Designing a nanobody against small ribosomal subunit protein bS6

Target, bS6 from Verrucomicrobiota: MHTKTYKASFILDTHNYNQPTETIIERLKTVITSIQGEILNVLDMGDKALSRVTKQKFTSGRYVQIDIKGPGSIPQVLKEKLRLDKTINRILIETI

Starting nanobody, numbered sequentially along its chain: EVQLVESGGGLVQAGGSLRLSCVASGIITDTNLLAWYRQPPGNERDWVATIFRSYTSYADSVKGRFTVSRDNAKNTLYLQMNSLEPEDTATYYCWDYDRDIWGQGTLVTVSS

Modelled complex:
């Protein structure tokens, strides 16, 4: 089976839910492994806030990156599932 | 509060078959990501199989022998286990990603 390496970038909602950020991150790691993904690295980049100085929309929340090794199905399945997850404000997956 | 209840475990001879069920007390739809895990005696909990919409995936150790499926009308997740081996002996758990809940487990013992 051919595998690829992905960088998945997440913006977690830190304002509207009573779950600790660590709990959300662990659930993300679990779902990734449940779709045949291997976790290579987890980078918690901390909270970022909307800039009021610029006109550009800036998504606030906790920024997390996870490096994943796995099958070609990972980007589609992960995005389809996590679009429905209200604790995830944004997801971007890049092949690297 | 939604609960998951596994059933169908038991003692079975190597080469035999079992079907496990996981009944949810709440509504399950195609948008739920559901999985089976197992915990062999004295070991860590291992991933077995996942279902989300039409996507299914299996651990290499069970591929070709186990089949995951669901019946949304019954709020039930299934695991059909064929060609069972002693190494399949474990407590089997179902997991609901969306609610982040686990069942209490059902014990499967495969004797040689």
């Amino acid at each position: 089976m051919h595998t690829k390496t992905y960088k998945a970038s997440f913006i977690l909602d830190t304002h509207n839910y009573n779950q600790p950020t660590e709990t959300i991150i662990e659930r993300l790691k679990t779902v990734i492994t449940s779709i045949q993904g291997e976790i290579l690295n987890v980078l918690d980049m901390g909270d970022k806030a909307l800039s009021r100085v610029t006109k550009q929309k800036f998504t606030s929340g906790r920024y997390v990156q996870i490096d994943i090794k796995g099958p070609g199905s990972i980007p589609q399945v992960l995005k389809e599932k996590l679009r429905l997850d209200k604790t995830i404000n944004r997801i971007l997956i890049e092949t690297i | 509060e939604v609960q998951l209840v596994e059933s169908g475990g038991g003692l079975v001879q190597a080469g035999g078959s079992l079907r496990l069920s996981c009944v949810a007390s709440g509504i399950i739809t195609d948008t739920n990501l559901l999985a089976w895990y197992r915990q062999p005696p004295g070991n860590e909990r291992d991933w077995v199989a996942t279902i989300f919409r039409s996507y299914t995936s299996y651990a290499d150790s069970v591929k070709g022998r186990f089949t995951v499926s669901r019946d949304n009308a019954k709020n039930t997740l299934y695991l059909q286990m064929n060609s069972l081996e002693p190494e399949d002996t474990a407590t089997y758990y179902c997991w609901d990603y969306d609610r982040d809940i686990w069942g209490q487990g059902t014990l499967v013992t495969v004797s040689s």

All structures and binding changes described here are a computational model's predictions, not experimental observations.

1. What does F52->P do in the binder's CDR2, where the ring of F52 rests against target E80 and K81? Prediction: affinity decreases sharply, and the model cannot place the variant reliably. Proline probably gives up the ring's broad contact and may also distort the loop.

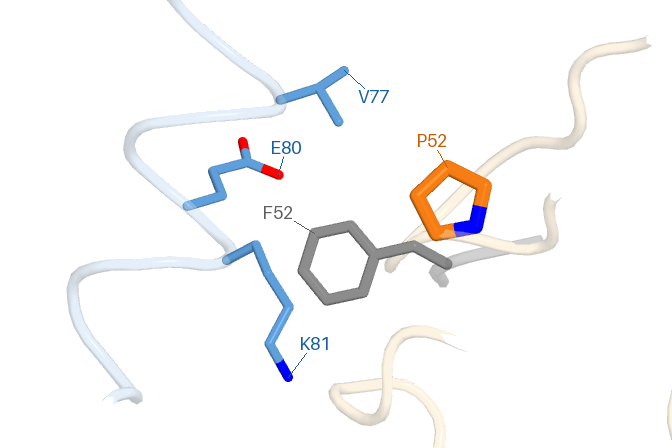
F52->P laid onto the earlier pose near target V77, E80 and K81, with the old side chain gray, the new one orange and target residues blue. Here and below, any dashes link polar atoms that lie close in one sampled model; the text counts only contacts that most of the models share.

2. How does the CDR2 pair Y55->I and Y58->A fare? Binder Y55 hydrogen-bonds to the backbone of target I35 and touches I35 and V77, while binder Y58 only grazes target Q36. Prediction: the variant scores far below the starting design, with no dependable binding geometry. Losing Y55's ring and hydroxyl is a plausible cause, but the two swaps cannot be separated.

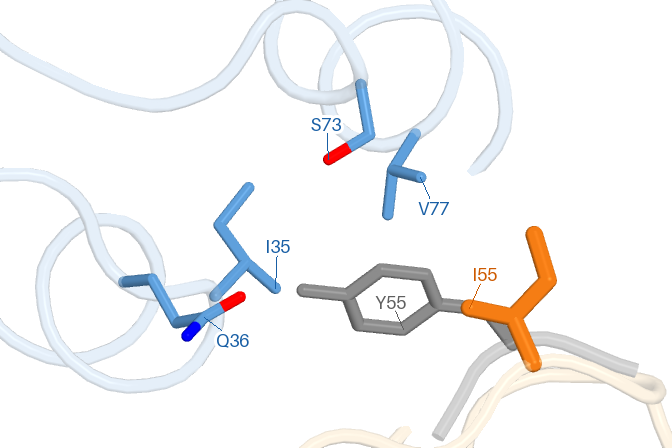
Y55->I overlaid on the earlier pose, with target I35, Q36, S73 and V77.

3. Binder L33, in CDR1, lies against target V31 and K81. What follows from L33->S? Prediction: the swap is computed to be strongly unfavorable, leaving the docking uncertain. Serine is likely too small and polar to cover the valine and the lysine's hydrocarbon stem.

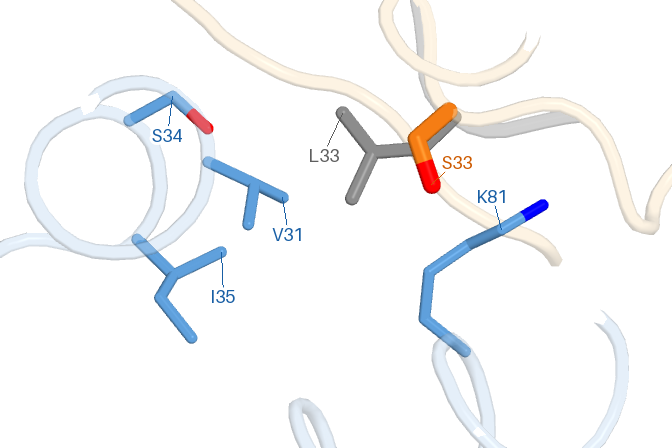
L33->S overlaid on the earlier pose, with target V31, S34, I35 and K81.

4. In CDR3, binder D100 touches target R27. What happens with D100->E, which keeps the charge and adds a methylene? Prediction: the variant binds much more weakly, and no convincing complex emerges. The longer side chain may fit poorly, even beside an oppositely charged arginine.

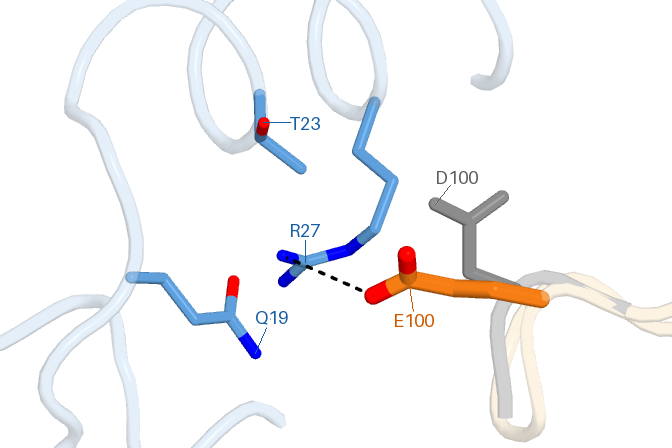
D100->E with target Q19, T23 and R27.

5. Binder D98, also in CDR3, forms a salt bridge with target K81. What is the effect of D98->N? Prediction: the swap is expected to reduce affinity greatly, and the binding mode is unresolved. Asparagine has nearly the same shape but no charge, which suggests that the ion pair matters.

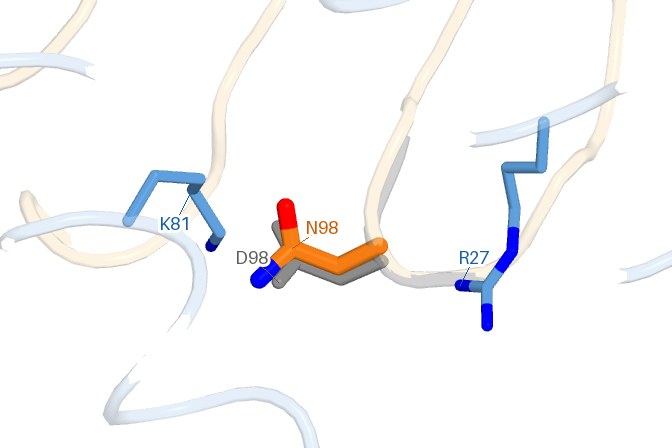
D98->N overlaid on the earlier pose, with target R27 and K81.

6. And the same exchange, D100->N, at the binder aspartate that touches target R27? Prediction: affinity increases, and this variant becomes the incumbent. N100 still contacts R27. Elsewhere, the binder's framework Y37 gains a hydrogen bond to the backbone of target T30, while binder F52 and W95 reach target L84 and R27, respectively. D100 made no salt bridge, so its charge may have been dispensable, and a neutral side chain of similar size may let the interface settle better.

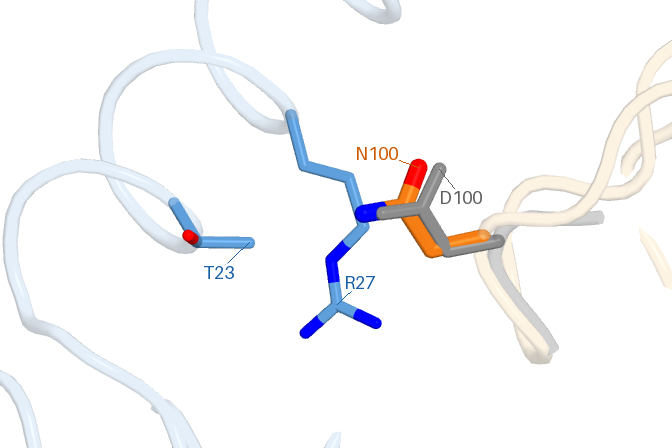
D100->N with target T23 and R27.

7. Binder T31, in CDR1, makes a backbone hydrogen bond to target K81 and touches target L84. Where does T31->D leave the design? Prediction: it scores far below the incumbent, without a trustworthy docked structure. A charge beside leucine could be costly in this version of the binder, but no contacts are available to confirm that.

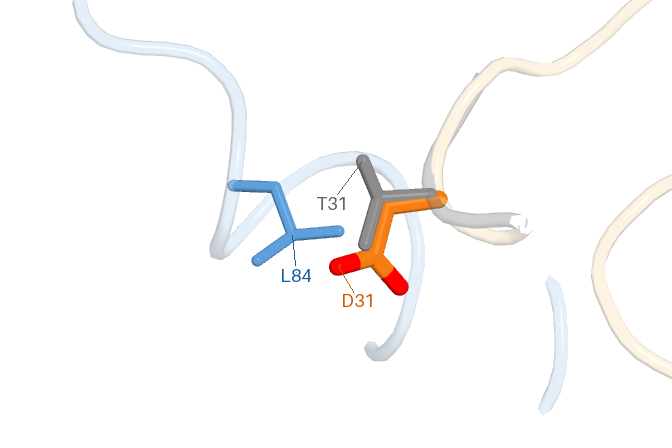
T31->D overlaid on the earlier pose, with target L84.

8. Binder S57, in CDR2, hydrogen-bonds to the backbone of target S34 and touches target Q36. What comes of S57->F? Prediction: the variant binds more tightly and takes over as incumbent. F57 gives up the hydrogen bond but spreads across target I35, Q36 and V77. Binder Y55 leaves I35 and hydrogen-bonds to target Q76 and E80, while binder F52 trades target L84 for V77. Covering a nonpolar patch, together with this rearrangement, probably outweighs the lost bond.

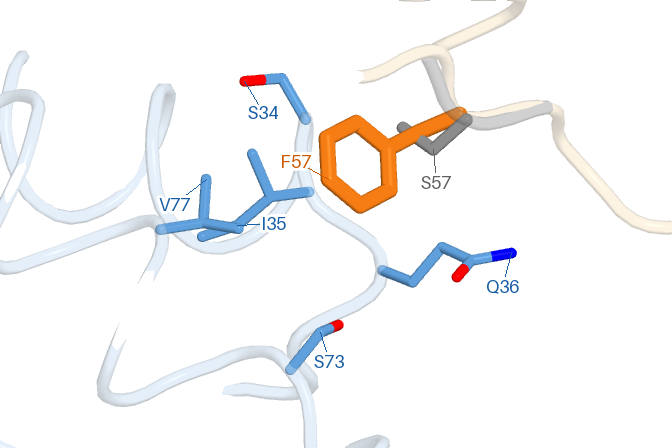
S57->F with target S34, I35, Q36, S73 and V77.

9. What about T50->D in CDR2, where the binder's threonine touches target S34 and hydrogen-bonds to its backbone? Prediction: affinity falls steeply, and the variant's placement is unreliable. A charged aspartate cannot donate a hydrogen bond as threonine's hydroxyl can, and is probably costly to bury here.

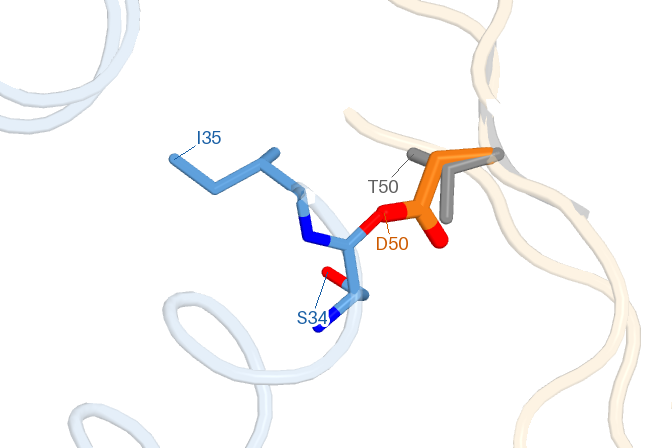
T50->D overlaid on the earlier pose, with target S34 and I35.

10. How do T31->P and Y55->F behave together? Binder T31 contacts target K81 and L84, while binder Y55 hydrogen-bonds to target Q76 and E80 and leans on V77 and E80. Prediction: the pair is computed to be highly unfavorable. P31 preserves threonine's contacts, whereas F55 touches Q76 and V77 without hydrogen bonding. The missing hydroxyl is the visible suspect, though proline may impose a cost of its own.

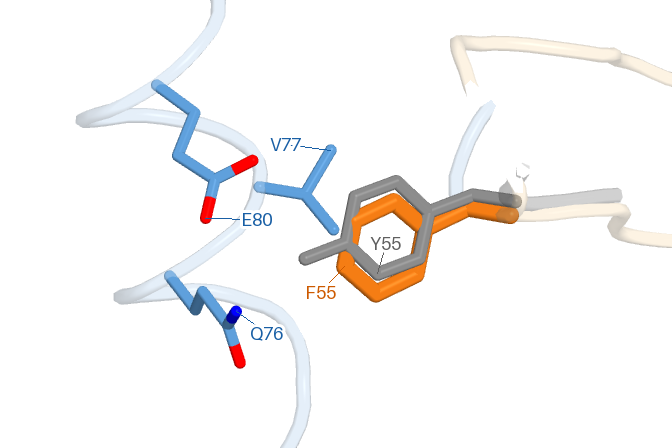
Y55->F with target Q76, V77 and E80.

11. Suppose a hydroxyl moves within CDR2, through F52->Y and Y55->F. Binder F52 lies against target V77, E80 and K81, and binder Y55 bonds to target Q76 and E80. What results? Prediction: the variant binds far more weakly. Y52 keeps its neighbors and adds a hydrogen bond to E80, while F55 touches target S73, Q76 and V77 but loses its hydrogen bonds. Binder T31, F57 and W95 slip off target L84, V77 and R27, respectively. The new bond apparently cannot offset these losses, although neither swap is tested alone.

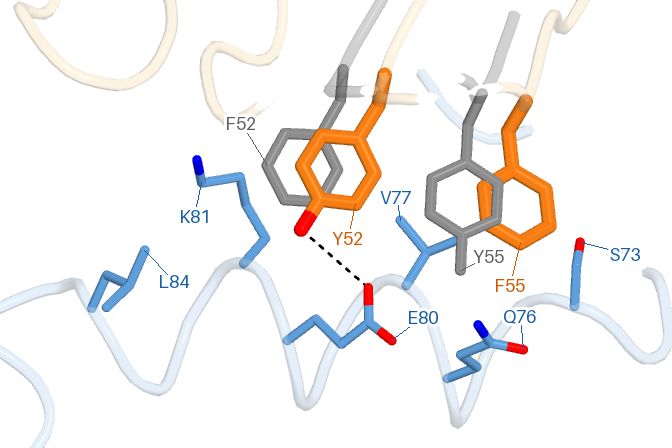
F52->Y and Y55->F with target S73, Q76, V77, E80, K81 and L84.

12. What changes with F52->L, which puts a branched hydrocarbon in place of the binder ring covering target V77, E80 and K81? Prediction: a large drop in affinity is expected. L52 reaches only K81, binder Y55 no longer rests against E80, and binder D98 loses a backbone hydrogen bond to target R27. Nonpolar character alone seems insufficient without the ring's shape and reach.

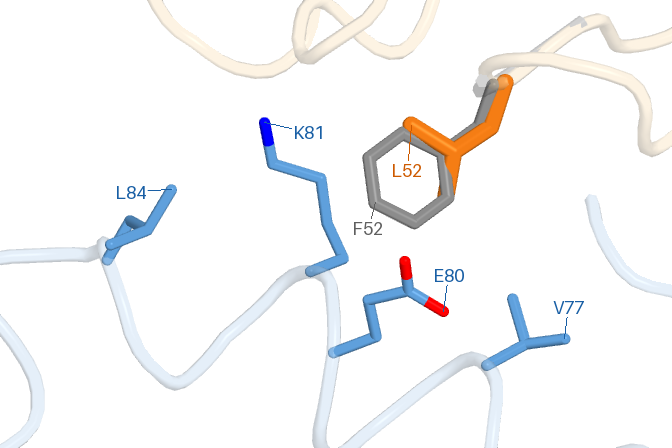
F52->L with target V77, E80, K81 and L84.

13. Binder F57 covers target I35, Q36 and V77. How does F57->Y compare? Prediction: it scores below the incumbent. Y57 keeps I35 and Q36, exchanges V77 for target P71, and hydrogen-bonds to target S73, which binder Y55 now touches too. However, binder T31 and L33 lose their contacts with target L84 and V31, and binder Y37 loses its bond to target T30. Accommodating the hydroxyl may shift the nanobody at the expense of these contacts.

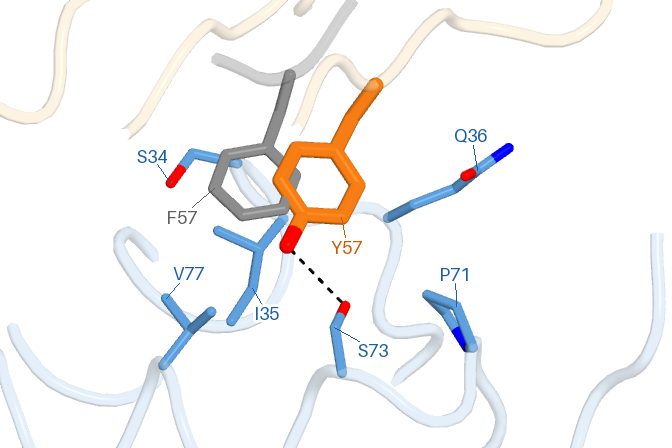
F57->Y with target S34, I35, Q36, P71, S73 and V77.

14. What do Y97->F and D98->E do in CDR3? Binder Y97 sits among target R27, V31, K81, L82 and D85 and hydrogen-bonds to D85. Binder D98 pairs with K81, and both make backbone hydrogen bonds to R27. Prediction: affinity decreases greatly, and the model settles on no clear arrangement. Removing the hydroxyl or lengthening the acid could each disturb this close-knit site.

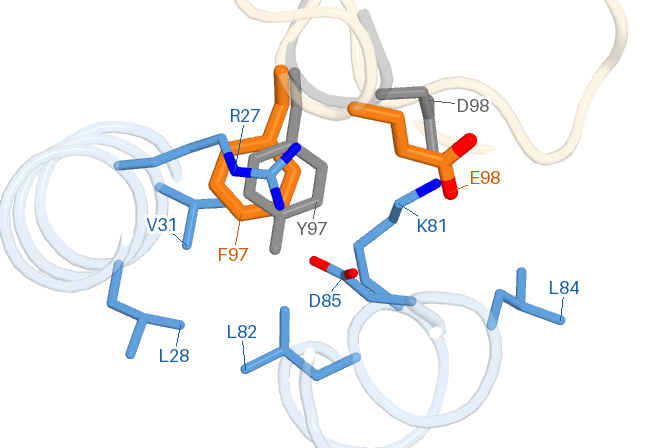
Y97->F and D98->E overlaid on the earlier pose, with target R27, V31, K81, L82 and D85.

15. What if the binder ring against target V77, E80 and K81 is enlarged by F52->W? Prediction: the swap is computed to be very unfavorable, with the complex poorly defined. The indole may be too bulky for the space that phenylalanine fills.

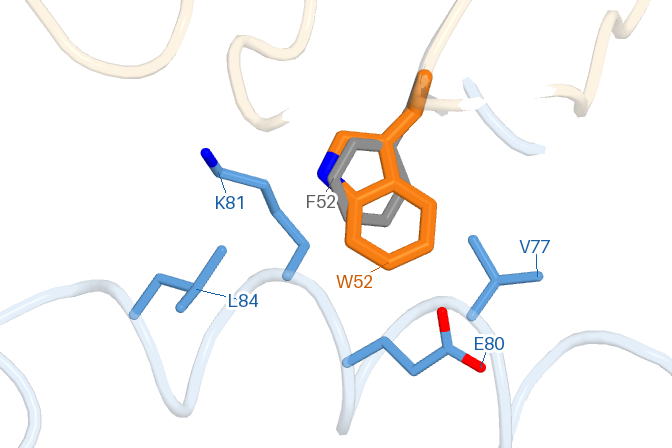
F52->W overlaid on the earlier pose, with target V77, E80, K81 and L84.

16. And F52->D, which replaces that ring with an acid near target V77, E80 and K81? Prediction: binding is much weaker, and no reliable orientation is found. Any attraction to K81 is probably outweighed by lost nonpolar contact and repulsion from E80.

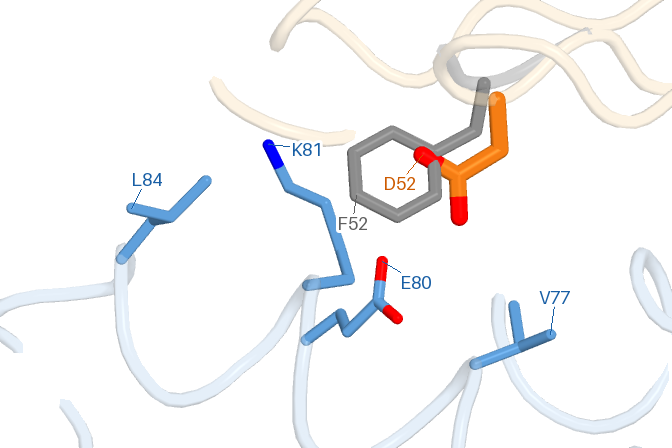
F52->D overlaid on the earlier pose, with target V77, E80, K81 and L84.

17. How does T31->D fare alongside Y58->M? Binder T31 has its backbone bond to target K81 and its contact with L84, and binder Y58 now makes a backbone hydrogen bond to target Q36. Prediction: the pair is expected to enhance affinity and becomes the incumbent. D31 and M58 keep these same contacts, which therefore do not explain the gain. T31->D alone was strongly unfavorable in variant 7, before F57 was present, so its effect may depend on context, or M58 may compensate for it.

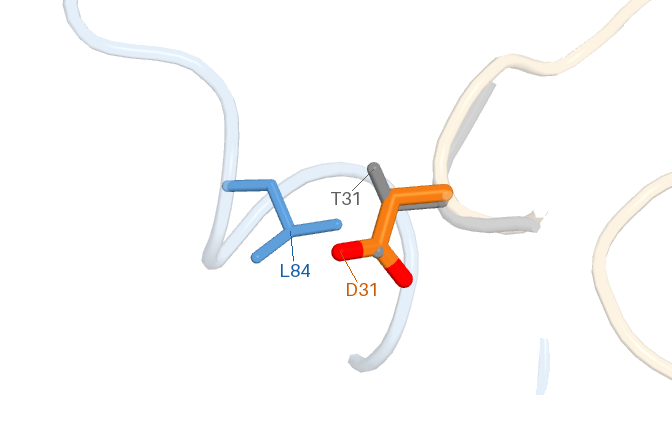
T31->D with target L84.

The best design carries T31->D, S57->F, Y58->M and D100->N. It has a confidently modelled interface and is predicted to bind far more tightly than the starting nanobody.

Final sequence: EVQLVESGGGLVQAGGSLRLSCVASGIITDDNLLAWYRQPPGNERDWVATIFRSYTFMADSVKGRFTVSRDNAKNTLYLQMNSLEPEDTATYYCWDYDRNIWGQGTLVTVSS

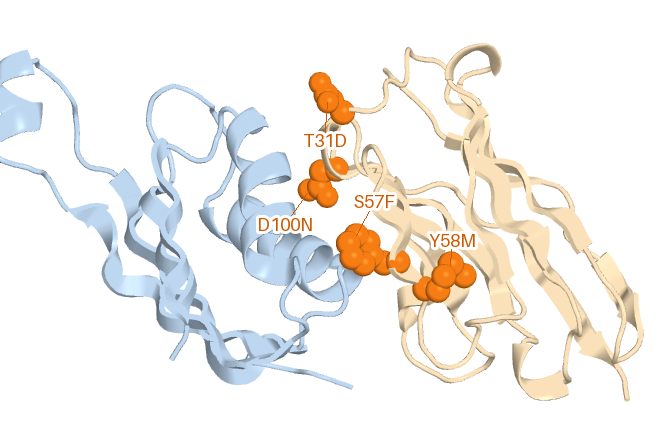
The final complex, with the target pale blue, the binder pale orange and side chains that differ from the start as orange spheres.

What does this target want from a binder? The predictions favor nonpolar cover for its helical surface: binder L33 against target V31 and K81, F52 against E80 and K81, and F57 over I35, Q36 and V77. Phenylalanine outperforms every alternative tried at binder positions 52 and 57.

They also favor well-placed polar groups: binder D98 paired with target K81, T50 bonded to the S34 backbone, and a short, neutral N100 beside R27. The hydroxyls of binder Y55, toward target Q76 and E80, and Y97, toward D85, look worth keeping, although they were removed only in paired swaps. Binder Y37, W47, R53 and W95 also contact the target but were never varied, and D31 and M58 are supported only as a pair.

The predictions argue against shrinking binder L33, placing an acid at 50 or 52, neutralizing D98, lengthening the side chain at 100, or adding a hydrogen bond at the expense of contacts elsewhere.